Reshaping a minibinder against molybdenum cofactor biosynthesis protein B

The starting design was a helical minibinder of 91 residues, modelled with its second and third helices lying against molybdenum cofactor biosynthesis protein B from an Acidobacteriota bacterium.

Target sequence: MDRGPRVRAAIITVSDSCAAGAKQDLTGPALARLLSENGWEIVATSVIPDEIEAIRSNVKEQVAESVRLIVLTGGTGISPRDVTPEAIRPMLDKEVPGLGELMRLRGLEQTEKAALSRSLAGCIEASLIFCLPGSTSGATQSLAAVLDLLPHAIDLLEGKTGH

Starting binder sequence: HYEEEEILEALLQILQQMLAYFQEIIAHGGHGISYKEFLAFDELFEEIEEIIEYYKKKFAKHGGHEGEEELEEVEELLRKVQKALVQALHQ

The two are predicted to dock like this:
Amino acid sequence: MDRGPRVRAAIITVSDSCAAGAKQDLTGPALARLLSENGWEIVATSVIPDEIEAIRSNVKEQVAESVRLIVLTGGTGISPRDVTPEAIRPMLDKEVPGLGELMRLRGLEQTEKAALSRSLAGCIEASLIFCLPGSTSGATQSLAAVLDLLPHAIDLLEGKTGH
Amino acid sequence: HYEEEEILEALLQILQQMLAYFQEIIAHGGHGISYKEFLAFDELFEEIEEIIEYYKKKFAKHGGHEGEEELEEVEELLRKVQKALVQALHQ
């Protein structure tokens, strides 16, 4: 692993119950631990309700601060309150469907319920955006499935060559 | 009826043991909770939350059930335990 400057990441937990204080967020901390152990600097964590404008506002803020990896967890299922893909997809410069496919494929090795996930990934400017399942196991398995690709993906977004 | 009390009491006991365990880790610094252990505890909490939701629905139908207070204690303790787990992970 190259020991250059740590790349900055942010984690956004999308959960009405966690935002209201009715439930303890365990997924955000688990993702933060996974990323920090793999060389990422966690510069922001937040817990927000399942609201399109809250989601968009938070992501815009992190993109504006040049955070290169923005990981959302929650709101990717098919329940009426699940709106994370609807909030994020219109904001993307490019969607990267293969990342979403890889995450679901790895989830299917554990549970058929992964087929119901609308997890996705894409980019806004030089920031890589991931929308992960809300369960701790689903989110961490999804992120782990793509972790090794992230440095190369960020280099591509920056237009770097000779990696 | 008394089976419900036994189940809720068992949950309180398990959660109290987990809290003590995490508090020892937090207090003494050690190695902290491994990522694998964190995920295992999270799975157990999901099972406990399902039990809590089951009894919430059951007691809502009967209103004023004595077990509602104990269920609230279980829920409050669960949140304390979860918060302690997060703190122990950051060791």
């Amino acid at each position: 692993m190259d020991r250059g400057p740590r790349v900055r990441a942010a984690i956004i937990t999308v959960s009405d119950s966690c935002a209201a204080g009715a439930k303890q967020d365990l997924t955000g901390p688990a993702l933060a631990r996974l990323l920090s152990e793999n060389g990422w600097e966690i510069v922001a964590t937040s817990v927000i309700p399942d609201e399109i404008e809250a989601i968009r506002s938070n992501v815009k803020e992190q993109v504006a601060e040049s955070v290169r990896l923005i990981v959302l967890t929650g709101g990717t299922g098919i329940s009426p309150r699940d709106v994370t893909p609807e909030a994020i997809r219109p904001m993307l410069d490019k969607e990267v469907p293969g990342l979403g496919e890889l995450m679901r494929l790895r989830g299917l090795e554990q549970t058929e319920k992964a087929a119901l996930s609308r997890s996705l990934a894409g980019c806004i400017e030089a920031s890589l955006i991931f929308c992960l399942p809300g369960s701790t196991s689903g989110a961490t398995q999804s992120l782990a499935a793509v972790l090794d690709l992230l440095p190369h993906a960020i280099d591509l977004l920056e237009g770097k060559t000779g990696h | 009826h008394y089976e419900e009390e036994e189940i809720l009491e068992a949950l309180l006991q398990i959660l109290q043991q987990m809290l003590a365990y995490f508090q020892e880790i937090i207090a003494h610094g050690g190695h902290g909770i491994s990522y694998k252990e964190f995920l295992a505890f999270d799975e157990l909490f999901e099972e406990i939350e399902e039990i809590i939701e089951y009894y919430k629905k059951k007691f809502a139908k009967h209103g004023g059930h004595e077990g509602e207070e104990e269920l609230e204690e279980v829920e409050e303790l669960l949140r304390k335990v979860q918060k302690a787990l997060v703190q122990a992970l950051h060791q």

Along binder helix 2, Y35 rested against target A30, R33, L34 and T140. Binder F38, D42 and F45 gathered around target L26, and binder E49 formed a salt bridge with target K23. From helix 3, Q82, V86 and L89 covered target Q24, L26 and P29, while binder L89 and the loop residue I33 made backbone hydrogen bonds to target R33.

All structures and effects of substitutions described here were inferred by computation, not measured. Each mutant was built on the running best and compared with it, and every substitution was in the binder.

The first mutant was L39V+D42A+E46D, all in helix 2. L39 had grazed target T136 and T140, D42 had lain against target L26 and T136, and E46 had no consistent partner. The combination seemed favorable to predicted binding and became the running best. A42 kept the aspartate's neighbors, V39 and the unchanged E43 met target S137, and D46 brushed target S135 and T136, although the bridge to target K23 was lost. Removing a charge from beside a leucine may have helped, but the three substitutions were not separated.

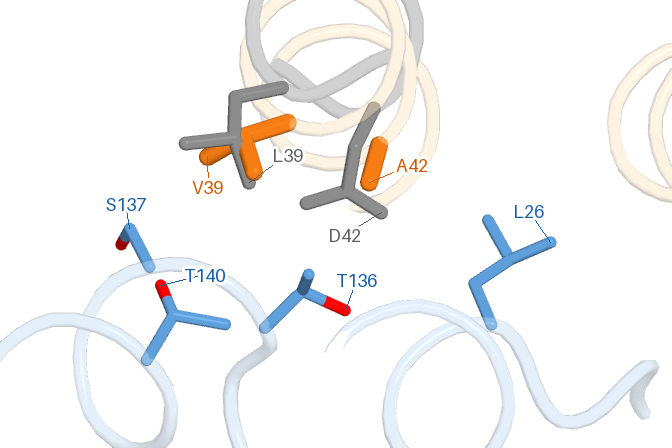
D42A and L39V near target L26, T136, S137 and T140, with old side chains in gray, new ones in orange and target residues in blue. Here and below, any dashes link polar atoms that lie close in one sampled model; some don't hold up in repeat predictions, and the text doesn't count them.

Q82V replaced a helix 3 glutamine that lay against target Q24 and L26. It weakened predicted binding and was dropped. Valine reached both residues and binder D46 gained a salt bridge to target K23, but binder R79 lost a hydrogen bond to the backbone of target A22, and binder Y35 left target R33. A wholly nonpolar side chain may have been a poor match beside the target's polar loop.

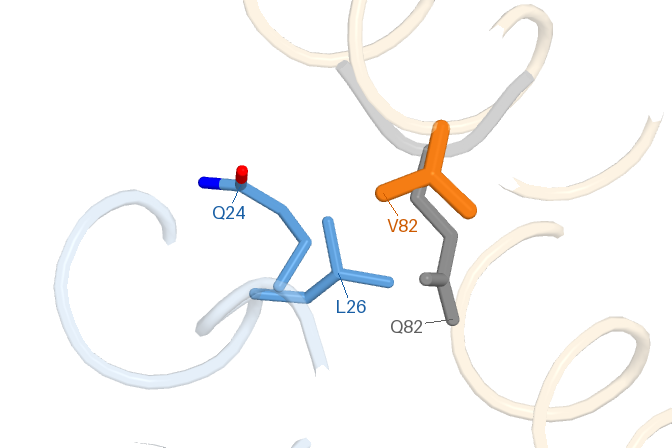
Q82V with target Q24 and L26.

V39R+E43Y+E49D changed three helix 2 residues. V39 and E43 had both touched target S137, E43 with a hydrogen bond, and E49 had leaned on target K23. Once these were made, the binder was expected to grip far more loosely, and the set was discarded. No reliable placement emerged, so there were no new contacts to read. Two larger side chains near S137 could have crowded the interface.

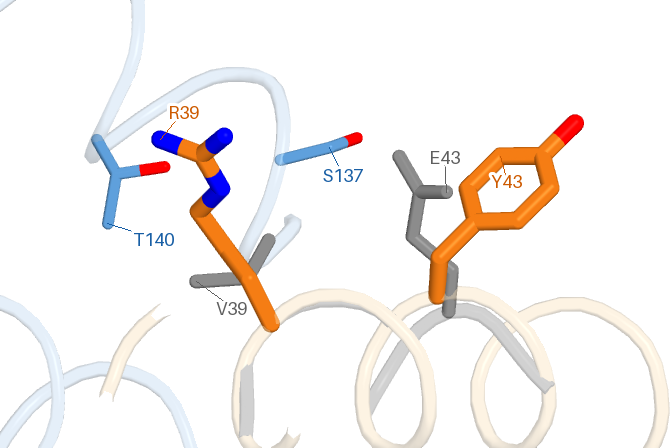
V39R and E43Y with target S137 and T140.

A42L+E75Q+L89I came next. A42 had sat against target L26 and T136, E75 in helix 3 had no regular contact, and L89 had met target P29 and R33. Against the target, this form performed far worse in the prediction and was not kept. Its position on the target was uncertain. Leucine may have overfilled the space at 42, or isoleucine's different branching may have upset the fit at 89.

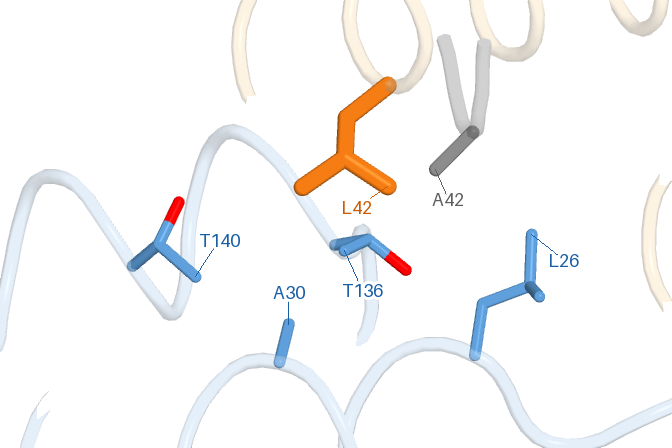
A42L among target L26, A30, T136 and T140.

E43D+F45N+E49N altered the residues touching target S137, L26 and K23, respectively. Had it been adopted, the target was predicted to be held more weakly, so the running best stood. D43 preserved the hydrogen bond to S137 and N45 still reached L26, but N49 let go of K23. Trading an aromatic ring for a small polar amide beside a leucine was one plausible cost.

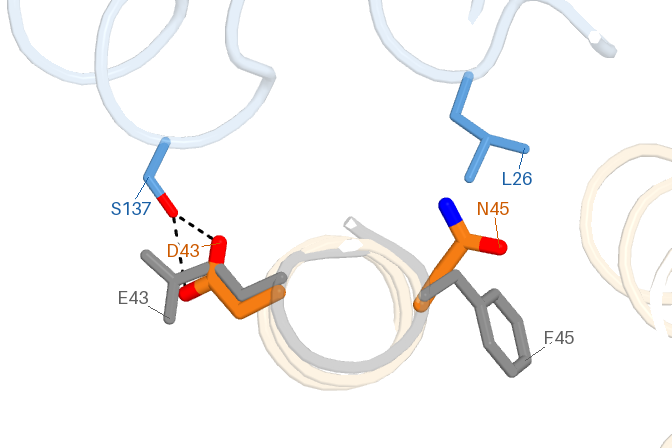
E43D and F45N with target L26 and S137.

In F38E+A42T+V86I, the old F38 had covered target L26 and A30, A42 had met target L26 and T136, and V86 had touched target P29. With these changes, computed affinity decreased, and they were set aside. E38 formed a salt bridge with target R33, T42 kept the alanine's partners, and I86 spread onto target Q24 and L26. However, position 38 no longer covered L26, and binder L89 lost its hold on R33. The added contacts apparently did not repay those losses.

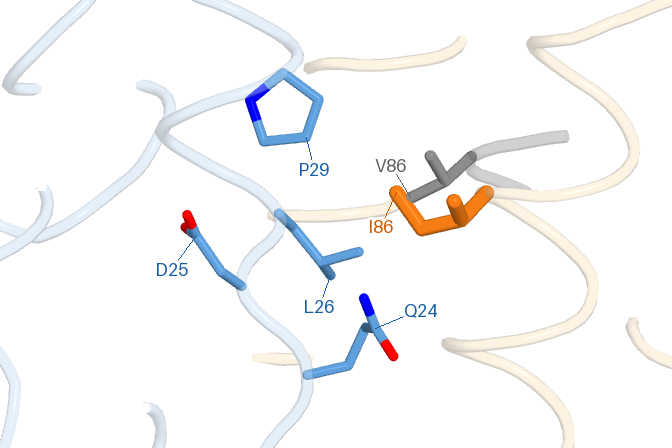
V86I with target Q24, D25, L26 and P29.

V39R was then tried alone, replacing the valine beside target S137. It seemed unfavorable to predicted binding and was rejected. The arginine hydrogen-bonded to target T140 instead, which perhaps did not offset confining a long, charged side chain. The penalty was smaller than for V39R+E43Y+E49D, suggesting that arginine was only part of that mutant's trouble.

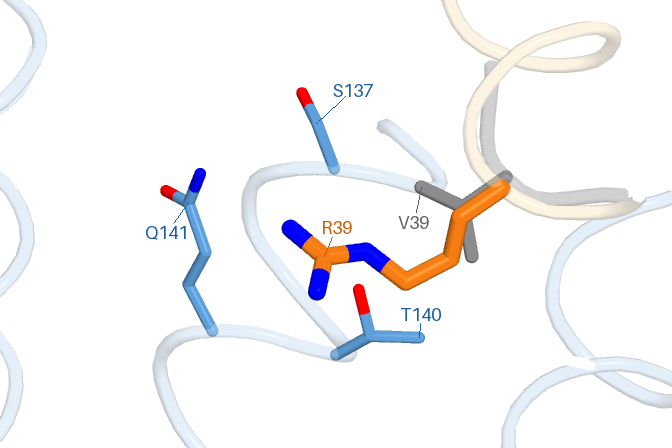
V39R near target S137, T140 and Q141.

F38W enlarged the ring that lay over target L26 and A30. It weakened modelled binding, and phenylalanine stayed. Tryptophan touched target P29 and A30 but left L26, and binder L89 again lost its contact and hydrogen bond with target R33. Both replacements at 38 shared these losses, so phenylalanine probably offered a fit that also let helix 3 settle.

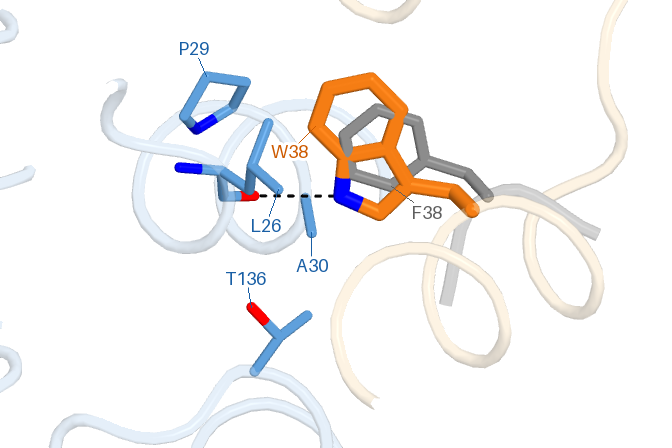
F38W with target L26, P29, A30 and T136.

E49F put an aromatic ring in place of the glutamate leaning on target K23. Once it was made, the binder was expected to grip about as tightly as the running best, which was retained. F49 lay against the same lysine, and binder D46 took up a salt bridge with it. Binder Q82 gained a hydrogen bond to the target backbone while binder R79 lost one, so gains and losses may have cancelled.

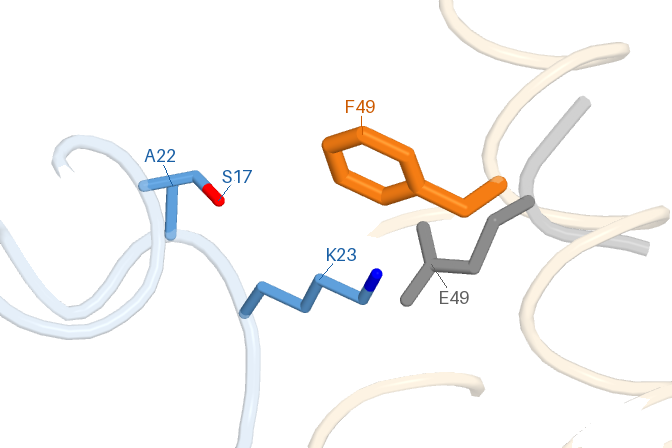
E49F near target S17, A22 and K23.

E43I replaced the glutamate that touched and hydrogen-bonded to target S137. This form performed better in the prediction and became the running best. Isoleucine stayed against S137 without the hydrogen bond, binder V39 moved off that serine, and binder E49 regained its salt bridge to target K23. A medium-sized nonpolar side chain probably covered this spot at less cost than an acid, which had to shed water to bind.

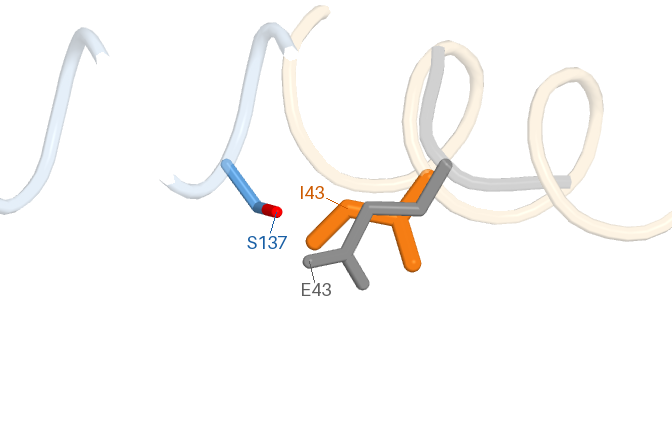
E43I beside target S137.

Q82T revisited the glutamine against target Q24 and L26. With it adopted, the target was predicted to be held more tightly, and it was carried forward. Threonine kept both contacts, while binder R79 shifted from target K23 to A22. Valine has nearly the same shape yet had fared worse, hinting that the hydroxyl suited this polar edge. No hydrogen bond from T82 confirmed that idea, and the two were tested on slightly different backgrounds.

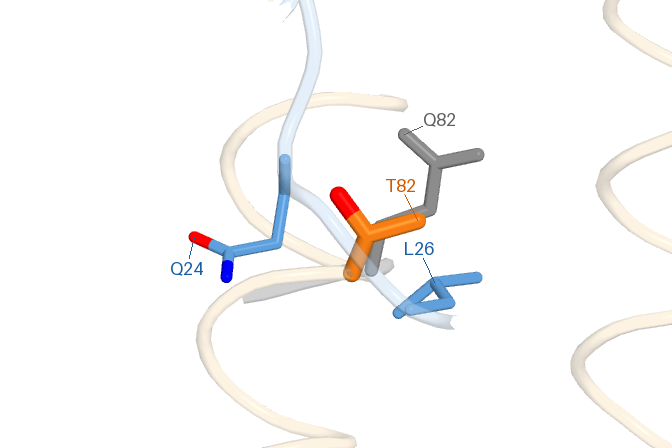
Q82T with target Q24 and L26.

F41K+E49D+E53D+L85M combined three helix 2 substitutions with one in helix 3. F41, E49 and E53 had no persistent target contact in the running best at this point, while L85 touched target L26. Computed affinity increased, making this the running best. D49 and D53 both formed salt bridges with target K23, M85 stayed on L26, and K41 remained clear of the target. The binder also shifted: its Y35 left target A30 and R33 and reached A144, its F38 met target T136, its V39 met target Q141, and its A42 left target L26. Paired acids around the lysine were an attractive explanation, though no substitution could be credited alone.

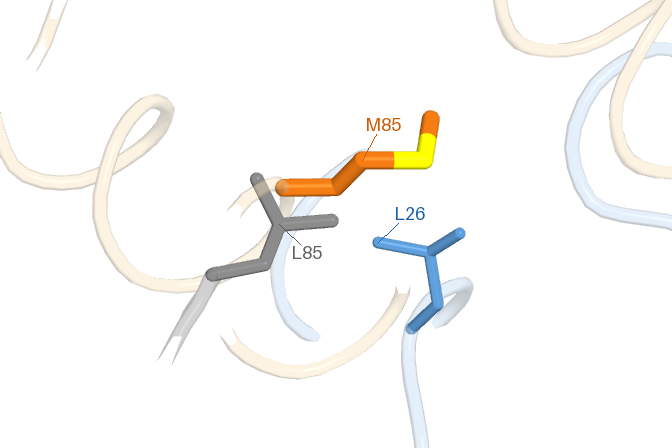
L85M against target L26.

T82F replaced the threonine that now touched target Q24. It seemed strongly unfavorable to predicted binding and was dropped. No dependable bound arrangement was found. A rigid ring probably could not fit where threonine and the flexible glutamine had.

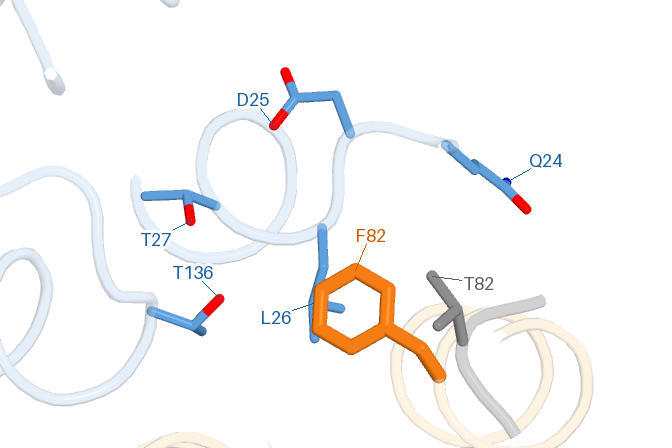
T82F laid onto the earlier design's pose, with target Q24, D25, L26, T27 and T136.

K83A trimmed a helix 3 lysine that only skimmed target Q24. It left predicted binding essentially unchanged and was not taken up. Alanine made similarly faint contact, suggesting that this peripheral side chain contributed little.

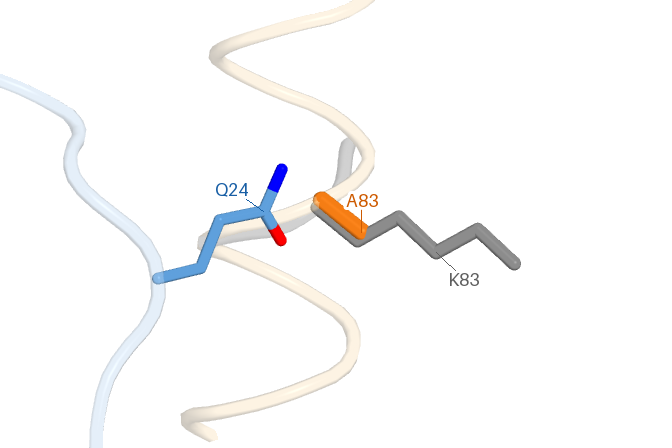
K83A near target Q24.

In Y35I+D49S+V86I, the old Y35 had rested on target L34, T140 and A144, D49 had bridged to target K23, and V86 had met target L26 and P29. Once these were made, the binder was expected to grip far more loosely, and the running best stood. I35 only grazed target A30, R33 and E37, I86 traded target P29 for Q24, and neither S49 nor binder D53 bridged to K23. Loosening both ends of helix 2 together likely explained much of the drop.

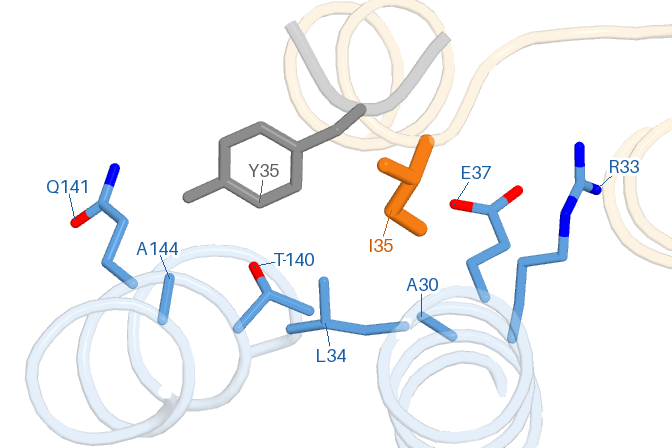
Y35I with target A30, R33, L34, E37, T140, Q141 and A144.

D46K+D49E+M85A changed the aspartate bridging to target K23, the methionine on target L26, and D46. By this stage D46 nestled against target S135 and T136, hydrogen-bonding to the backbone of T136 and S137 and to the S137 side chain. This form performed far worse in the prediction and was discarded. It could not be placed with confidence. Lysine cannot accept hydrogen bonds through its side chain as aspartate does, a likely cause, though alanine also offered L26 less cover.

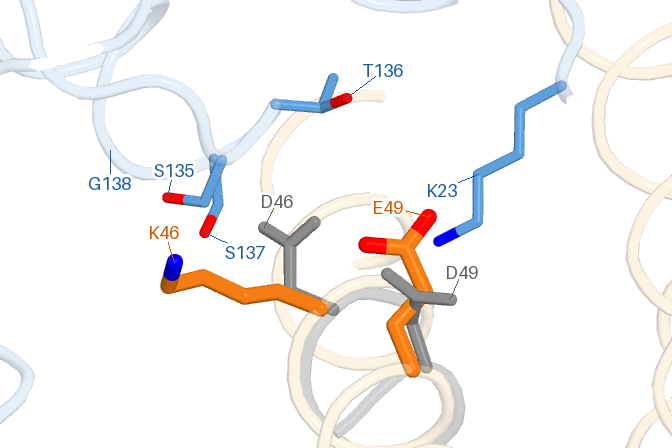
D46K and D49E laid onto the earlier design's pose, with target K23, S135, T136, S137 and G138.

The overall best carried L39V+F41K+D42A+E43I+E46D+E49D+E53D+Q82T+L85M. It was predicted to bind far better than the start, with a confidently modelled interface that also included a salt bridge from binder E50 to target K113.

Final binder sequence: HYEEEEILEALLQILQQMLAYFQEIIAHGGHGISYKEFVAKAILFDEIDEIIDYYKKKFAKHGGHEGEEELEEVEELLRKVTKAMVQALHQ

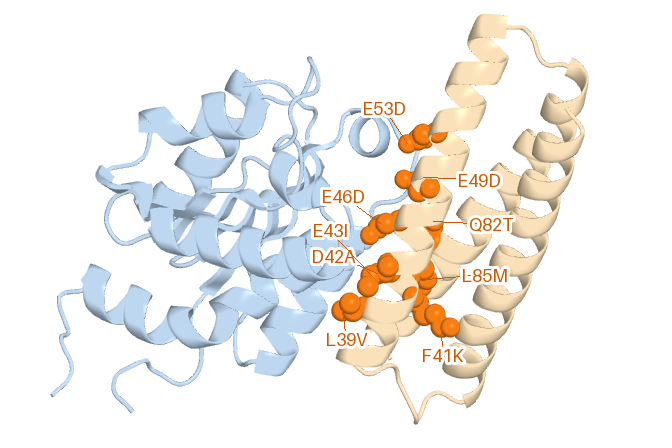
The whole final complex, with the target in pale blue, the binder in pale orange and side chains that differ from the start as orange spheres.

For this target, the predictions favored nonpolar cover over its L26, P29 and A30, supplied by binder F38, F45, M85, V86 and L89, with Y35 reaching target L34, T140 and A144. Along the target helix bearing T136 and S137, they favored compact V39 and A42, nonpolar I43, and an aspartate at 46 to accept hydrogen bonds. Acids at binder 49 and 53 suited target K23, and a small polar threonine at 82 suited target Q24, while 83 tolerated trimming. Single substitutions argued against arginine at 39, tryptophan at 38, and valine or especially phenylalanine at 82. Combined mutants suggested, less certainly, avoiding bulk at 42, a positive charge at 46, and loss of the rings at 35 and 45.